Interviewer: What chemical problem does this site pose for a binder?

Designer: The target, a DUF86 domain-containing protein from Flavobacterium, presents a mostly helical surface where methionine and phenylalanine lie among charged side chains. Our nanobody has to cover the oily groups while accommodating the charges beside them. All structures and binding outcomes here are predictions from modelled complexes, not measurements.

Interviewer: The target sequence is: MKTEKHKIYCCHILEAIDKLELVASTTTREEFLGDWLKQDAVLKNFIVIGEAISQIDEEIKQKFPNVDWRGAKSMRNFIVHEYFSVDNNFVWETIFETIPIFKIQINEILNSFE

The starting nanobody is: QGQLVESGGGLVQPGGSLRLSCADAGSITLLDSMAWYRQAPGKERELVARIRSVSRTNYADFVKGRFTISRDNAKSTLYLQMNSLKPEDTAMYYCARSNAISRNSLAYWGQGTRVTVSA

Predicted starting complex, target first:
């Protein structure tokens, strides 16, 4: 069913968010900037989020227009195609500026399913 | 993804002010990095100001507090308030958009708006 598929995508997004939060809560900015493994883990999980977002039907996206659907897809596309241009200072900042709100929004979508 | 359209340029006397606007029909989000660049005749295009999110701004040294970049995400509009204009500020001013995590890559540029500060 459509609902069950979308629950799975929302769960994948929330799992990726949990991993981003783990890095953010266990790592200082200075440690992150010197740790390519954590940098790659964060970038990979942004890609997971954008990929899962691409699988969500437009009709659901229209019900939740405050979610930054375009931004999430654009982030994944940028990382995949322009990774030499990634600035990890900005990656670090993006976690704190966007993930808390996005987590709330994805939970709202998940809870909206019967 | 819309087309970036700048406006607000014109002829102004030294010491005057202008407010540049950049509109994007496709939407401007917190995951966009927005910037103003300028190019004077015979010179390379140079960064004037950049904004990531609502409050994370970066200005070129020559701005020295005279210009303010801002964004209104509800209106999908980027602004540059330019005060205390000098003849050396004469240039084409371009709006640019890229990803919030981009170091230097600006993927989309507007057509520009001319600012002339008459001597």
């Amino acid at each position: 069913m459509k609902t069950e598929k979308h629950k799975i995508y929302c769960c994948h997004i929330l799992e990726a968010i949990d991993k981003l939060e783990l890095v953010a809560s266990t790592t200082t900015r200075e440690e992150f900037l010197g740790d390519w493994l954590k940098q790659d883990a964060v970038l990979k999980n942004f890609i997971v989020i954008g990929e899962a977002i691409s699988q969500i039907d437009e009709e659901i996206k229209q019900k939740f227009p405050n979610v930054d659907w375009r931004g999430a897809k654009s982030m994944r596309n940028f990382i995949v195609h322009e990774y030499f241009s990634v600035d990890n200072n900005f990656v670090w900042e993006t976690i704190f500026e966007t993930i808390p709100i996005f987590k709330i929004q994805i939970n709202e979508i998940l809870n909206s399913f019967e | 993804q819309g087309q970036l359209v700048e406006s607000g340029g014109g002829l102004v006397q030294p010491g005057g002010s202008l407010r540049l606007s950049c509109a994007d029909a496709g939407s401007i989000t917190l995951l966009d990095s927005m910037a103003w660049y300028r190019q004077a005749p015979g010179k390379e295009r140079e960064l004037v100001a950049r904004i990531r999110s609502v409050s994370r701004t970066n200005y070129a040294d020559f701005v020295k507090g005279r210009f303010t970049i801002s964004r209104d995400n509800a209106k999908s509009t980027l602004y540059l308030q330019m005060n205390s204009l000098k003849p050396e500020d004469t240039a084409m001013y371009y709006c640019a958009r890229s990803n919030a995590i981009s170091r230097n890559s600006l993927a989309y540029w507007g057509q520009g708006t001319r600012v002339t500060v008459s001597a």

Numbering is sequential along each chain, with no antibody scheme. Does N99S with I101L favour binding or disfavour it?

Designer: The pair is predicted to disfavour it. In the starting CDR3, Asn99 rests on target Phe78, while Ile101 nestles among hydrophobic target residues including Met75, Phe78 and Phe90. The mutant has no reliable placement, so neither change can be singled out. The start remains our baseline, the best design so far.

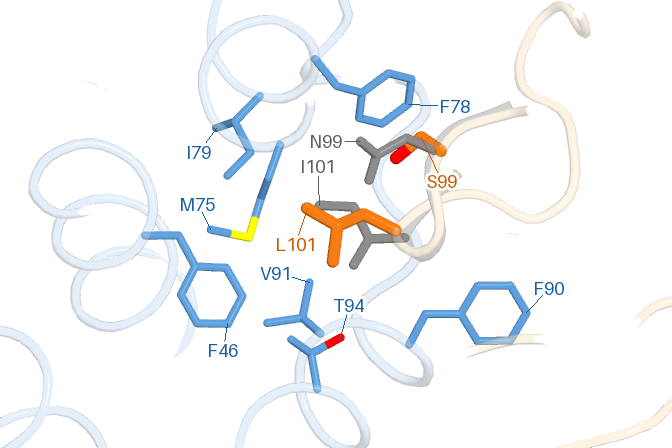
N99S and I101L near target Met75, Phe78 and Phe90, with old side chains gray, new ones orange and target residues blue. Only one of the repeated predictions is pictured each time, with dashes for its possible hydrogen bonds; the text follows the consensus of the predictions, so the two can differ.

Interviewer: Would S27Q with D32Y strengthen the binder's grip?

Designer: No, predicted binding stays roughly where it was. In CDR1, position 27 only grazes target Arg70 either way, and Tyr32 gives up the salt bridge from Asp32 to that arginine. The binder shifts, losing some packing but gaining contacts such as Leu31 on target Ser74, which may compensate. Neither change is kept.

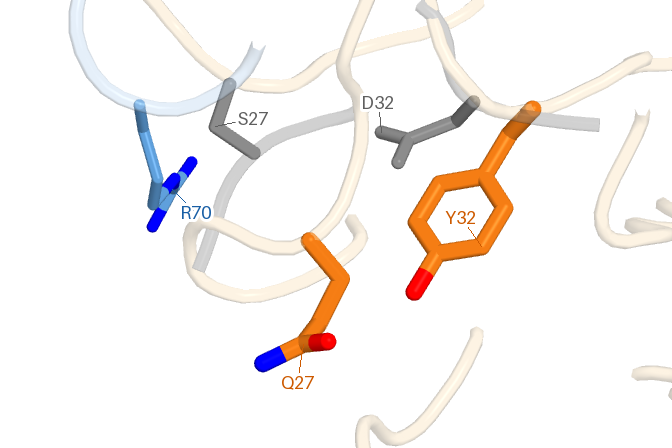
S27Q and D32Y with target Arg70.

Interviewer: What happens to binding with L31N and S102Q?

Designer: It is predicted to fall sharply. In the baseline, CDR1's Leu31 lies against target Gly71 and Met75, and CDR3's Ser102 against target Phe78. The mutant finds no convincing pose. A polar amide may suit the methionine poorly, but the larger Gln102 could also be responsible.

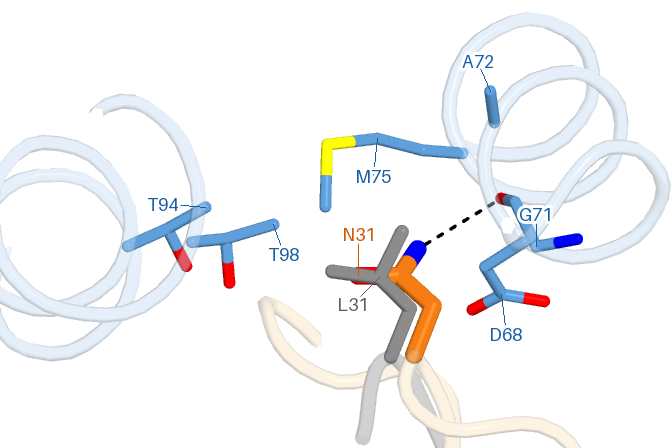
L31N near target Gly71, Ala72 and Met75.

Interviewer: Does R56W compromise binding relative to the baseline?

Designer: No, it is a predicted improvement. Arg56 in CDR2 forms salt bridges with target Glu93 and Glu97, whereas tryptophan leans on target Phe90. Exposed salt bridges compete with water, so covering an aromatic surface may be worth more here. Trp56 joins the baseline.

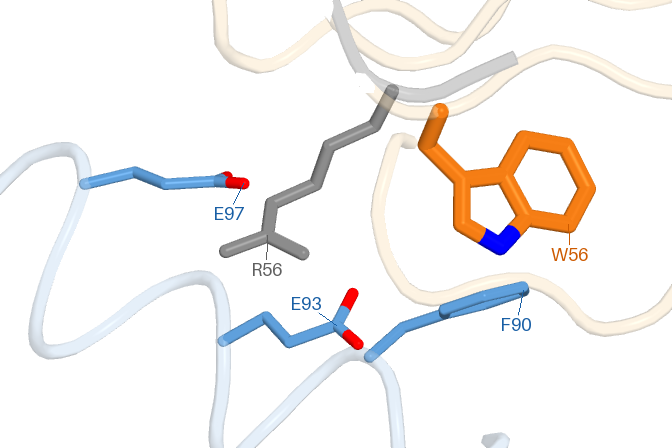
R56W with target Phe90, Glu93 and Glu97.

Interviewer: Is L31T with R97H predicted to improve on that baseline?

Designer: No, it is a large step backward. Binder Leu31 touches target Gly71, while Arg97 in CDR3 sits near the similarly charged target Arg70. Easing that repulsion sounds helpful, yet the mutant cannot be placed with confidence. Leu31 may matter, though again it is not changed alone.

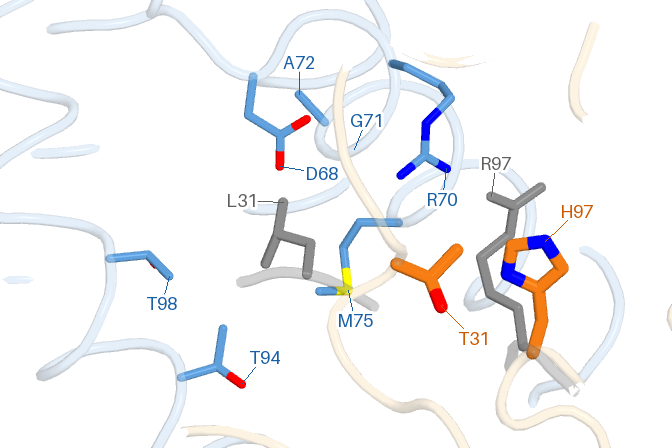
L31T and R97H laid onto the earlier pose, near target Arg70, Gly71 and Met75.

Interviewer: Is L30F an upgrade for binding?

Designer: Yes, a predicted upgrade. Leu30 in CDR1 merely brushes target Thr98. Phe30 spreads across target Asp68, Gly71, Ala72, Met75, Phe90, Thr94 and Thr98, and its backbone hydrogen-bonds to Asp68. The ring appears to fill a space between helices, outweighing a lost hydrogen bond from binder Arg103 to target Val86. Phe30 is carried forward.

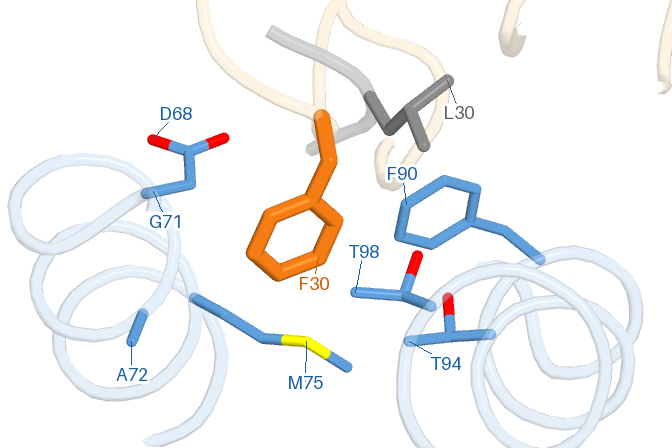
L30F among target Asp68, Gly71, Met75, Phe90 and Thr98.

Interviewer: Does S53G with I101L favour binding or disfavour it?

Designer: It favours it in the models, and both changes enter the baseline. Position 53 in CDR2 goes from skimming target Glu97 to skimming Phe90. Leu101 keeps isoleucine's packing on target Met75, Phe78 and Phe90 and its backbone bond with Asp87.

Elsewhere, binder Val54 gains contact with the target's own Ile101, and binder Arg103 regains its bond to target Val86, although CDR1 loses some packing. Glycine may let CDR2 settle differently, but the credit belongs to the pair.

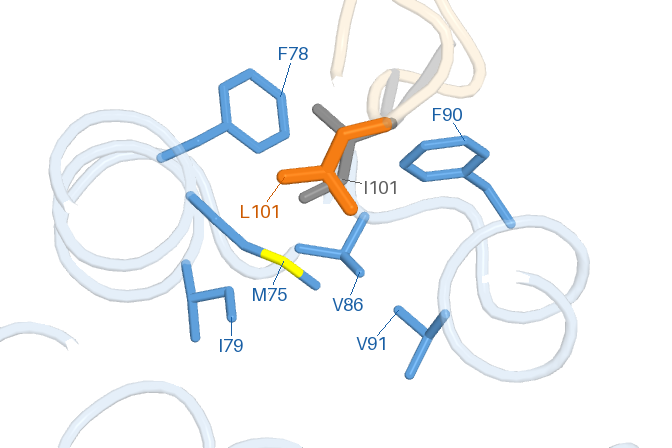
Binder change I101L with target Met75, Phe78 and Phe90.

Interviewer: Would T29D strengthen the grip?

Designer: No, it greatly weakens the predicted grip. Thr29 in CDR1 fits against target Asp68, Arg70 and Gly71. Aspartate retains only the Gly71 packing and brings a negative charge close to Asp68, so repulsion is a plausible cause. Binder Leu31 also loses contact with target Phe90.

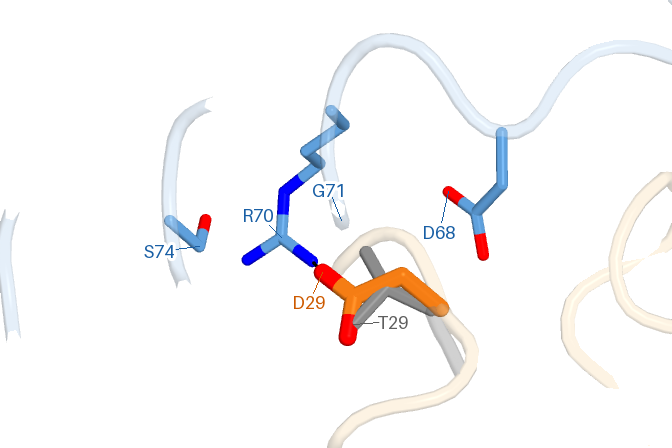
T29D beside target Asp68, Arg70 and Gly71.

Interviewer: What happens to binding with T29K and V54K?

Designer: It is expected to drop steeply, and no dependable pose emerges. Lysine might seem a match for target Asp68, but it is much longer than binder Thr29. The other lysine puts a charge where binder Val54 meets target Thr98 and Ile101. Either could spoil the fit.

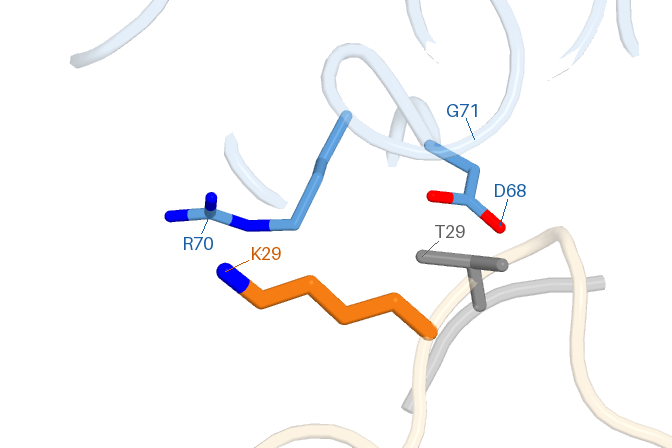
T29K laid onto the earlier pose, beside target Asp68, Arg70 and Gly71.

Interviewer: Does S102P compromise binding?

Designer: Yes, severely, by prediction. Binder Ser102 rests on target Phe78, while proline makes no lasting contact. Binder Phe30, Val54 and Arg103 also lose packing on target Phe90, Ile101 and Val86, respectively. Proline's restricted backbone may reshape CDR3 and disturb how the other loops sit.

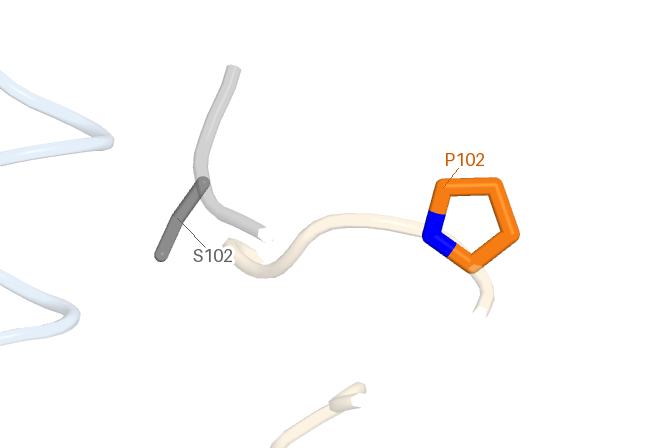
S102P, with the old binder laid onto the new pose and no target residue close enough to draw.

Interviewer: Is F30T predicted to be an improvement?

Designer: No, a major step backward. The baseline's Phe30 reaches from target Asp68 and Gly71 to Met75, Phe90 and Thr98. With threonine, the binder's position becomes uncertain. This small, polar side chain probably cannot span that surface.

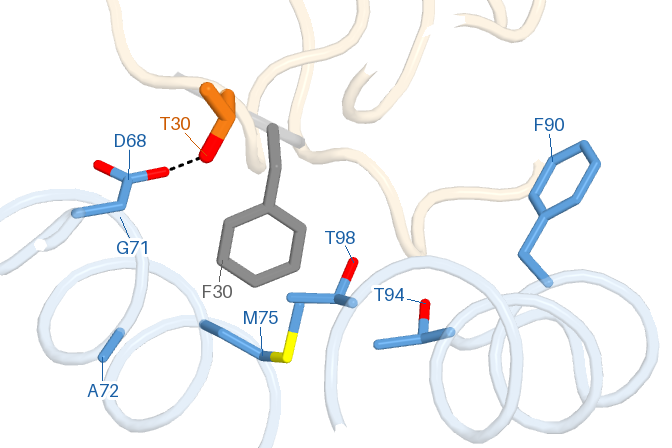
F30T near target Gly71, Met75, Phe90 and Thr98.

Interviewer: Is F30I an upgrade over the baseline?

Designer: No, it is a large computed downgrade. Ile30 only grazes target Thr98, much as leucine does. Neighbouring contacts rearrange: binder Thr29 trades some packing for a hydrogen bond to target Asp68, and binder Asp32 forms a salt bridge with target Arg70. Hydrophobicity alone seems insufficient without the ring's reach and flat shape.

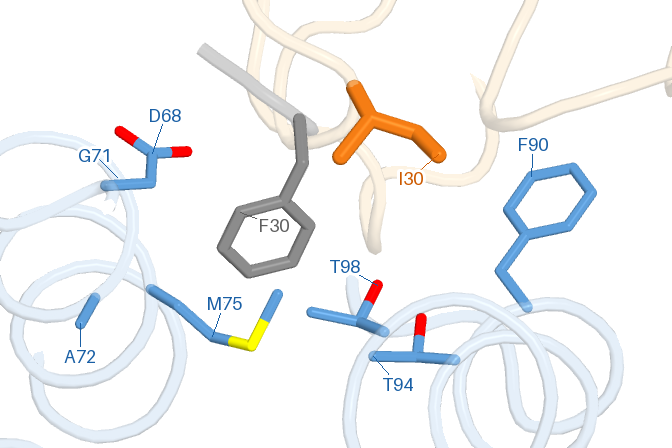
F30I near target Asp68, Met75, Phe90 and Thr98.

Interviewer: Does G53V with V54Q favour binding or disfavour it?

Designer: The prediction is that it disfavours it. Val53 adds packing on target Phe90 and Glu97, but binder Arg52 loses its contact with Phe90. Gln54 keeps valine's contact with target Ile101 and loses the one with Thr98. Crowding at 53 or polarity at 54 could explain the result.

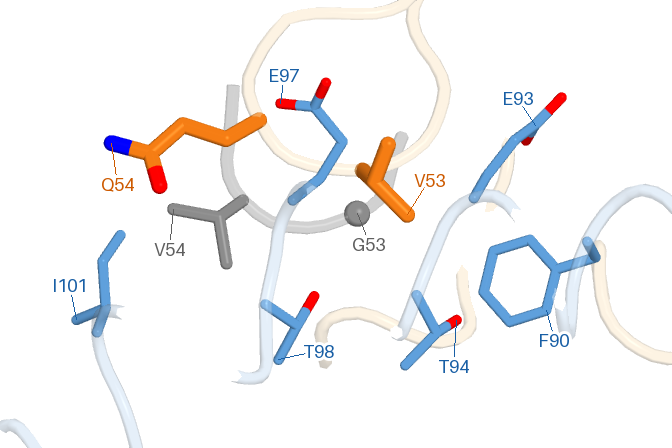
G53V and V54Q with target Phe90, Glu97, Thr98 and Ile101.

Interviewer: Would R103S strengthen the binder's hold?

Designer: No, the modelled hold is far weaker. Arg103 in CDR3 hydrogen-bonds to the backbone of target Phe84 and Val86, pairs backbone to backbone with Ser85, and lies along Val86 and Asp87. The mutant has no trustworthy pose. Serine is presumably too short to replace those side-chain interactions.

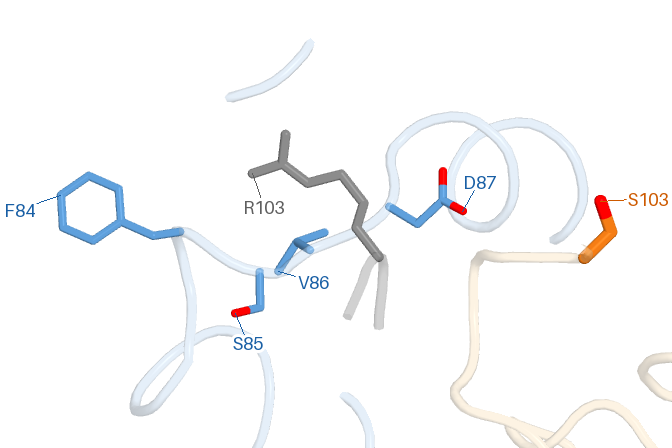
R103S laid onto the earlier pose, beside target Phe84, Ser85, Val86 and Asp87.

Interviewer: What happens to binding in the F30K mutant?

Designer: Predicted binding goes down a long way, with no well-defined complex. Lysine has length, but it lacks the broad face that Phe30 offers target Met75 and Phe90. Burying its charge there would probably be costly too.

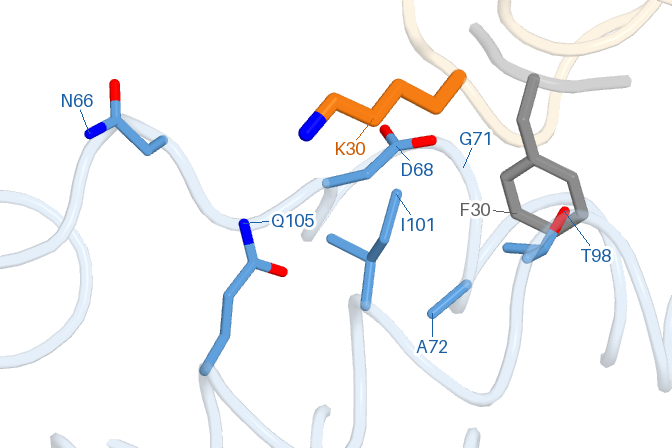
F30K near target Asp68, Gly71, Thr98 and Ile101.

Interviewer: Does N99P compromise binding relative to the baseline?

Designer: Yes, it is predicted to compromise it badly, leaving the pose unresolved. Binder Asn99 hardly meets target Phe78 in this baseline, so direct contacts do not explain the loss. Proline may prevent a backbone shape that CDR3 needs.

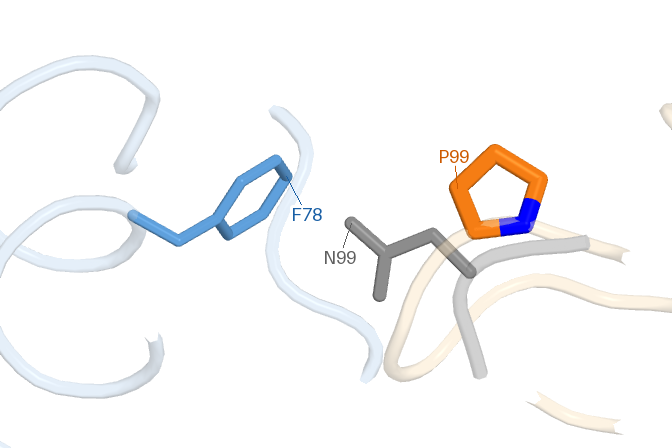
N99P laid onto the earlier pose, near target Phe78.

Interviewer: Is T29E predicted to improve on the baseline?

Designer: No, it is a long step backward. The packing of Thr29 on target Asp68, Arg70 and Gly71 gives way to an uncertain pose. Glutamate could repel Asp68, as aspartate seems to. Since the mutant containing Lys29 also fares poorly, fit may matter alongside charge.

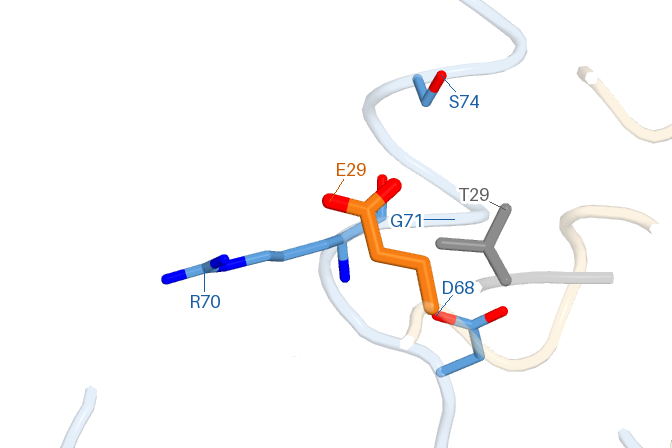
T29E beside target Asp68, Arg70, Gly71 and Ser74.

Interviewer: Is R52H an upgrade for binding?

Designer: No, the models make it a substantial downgrade. Arg52 in CDR2 lies against target Phe90 and Glu93 and forms a salt bridge with the latter. The mutant has no secure placement. Histidine, shorter and usually neutral, probably supplies neither the reach nor the charge.

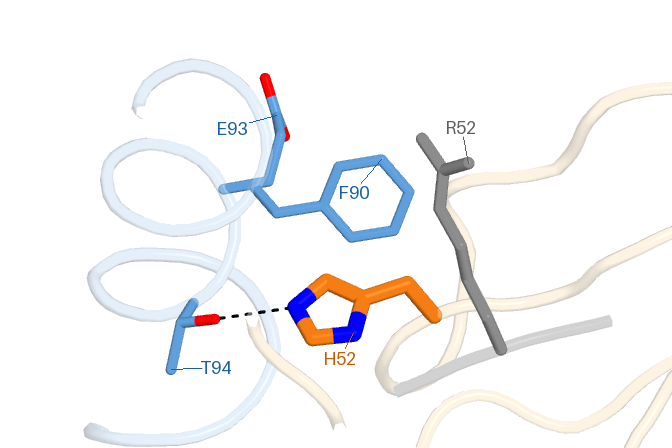
R52H with target Phe90, Glu93 and Thr94.

Interviewer: Does T29S with R103K favour binding or disfavour it?

Designer: It disfavours predicted binding. Ser29 only skims target Asp68, Arg70 and Gly71, where threonine packs. Lys103 keeps the bonds to target Phe84 and Ser85 but loses the one to Val86, and binder Asn104 loses its bond to Ser85. Both changes are conservative and both give something up, so their effects cannot be separated.

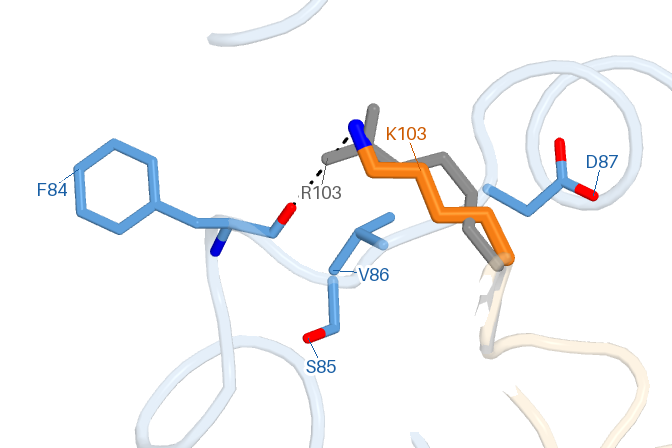
R103K beside target Phe84, Ser85, Val86 and Asp87.

Interviewer: Which design comes out best overall?

Designer: The one carrying L30F, S53G, R56W and I101L. It is predicted to bind far better than the start, with a confidently modelled interface.

Its sequence is: QGQLVESGGGLVQPGGSLRLSCADAGSITFLDSMAWYRQAPGKERELVARIRGVSWTNYADFVKGRFTISRDNAKSTLYLQMNSLKPEDTAMYYCARSNALSRNSLAYWGQGTRVTVSA

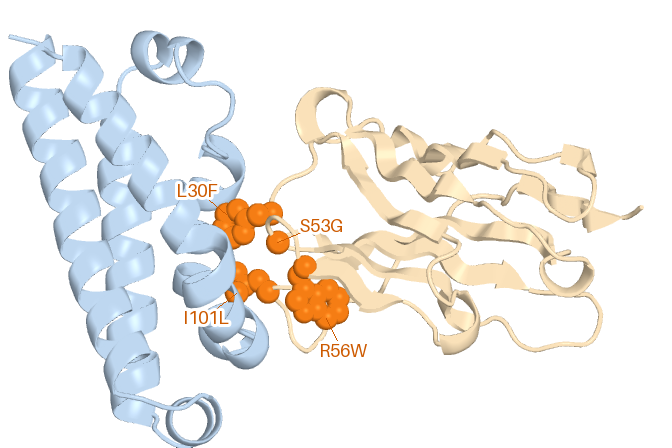
The whole final complex, with the target pale blue, the binder pale orange and side chains that differ from the start as orange spheres.

Interviewer: What does this target want from a binder?

Designer: In CDR1, the predictions favour phenylalanine at 30, reaching target Met75 and Phe90, over the aliphatic, polar and charged alternatives tried. Beside it they favour compact, neutral Thr29 and, on evidence from paired changes only, hydrophobic Leu31.

In CDR2, they favour long, positive Arg52 for target Glu93, and Gly53 with Val54, the valine meeting target Thr98 and Ile101. Tryptophan is preferred to arginine at 56, although its partner varies: target Phe90 at first, Glu93 in the final model.

In CDR3, they favour a branched hydrophobic residue at 101 against target Met75, Phe78 and Phe90, small Ser102, and Arg103 bonding to the target backbone at Phe84 and Val86. They argue against proline at binder positions 99 and 102, acidic residues at 29, and shorter side chains at 52 and 103.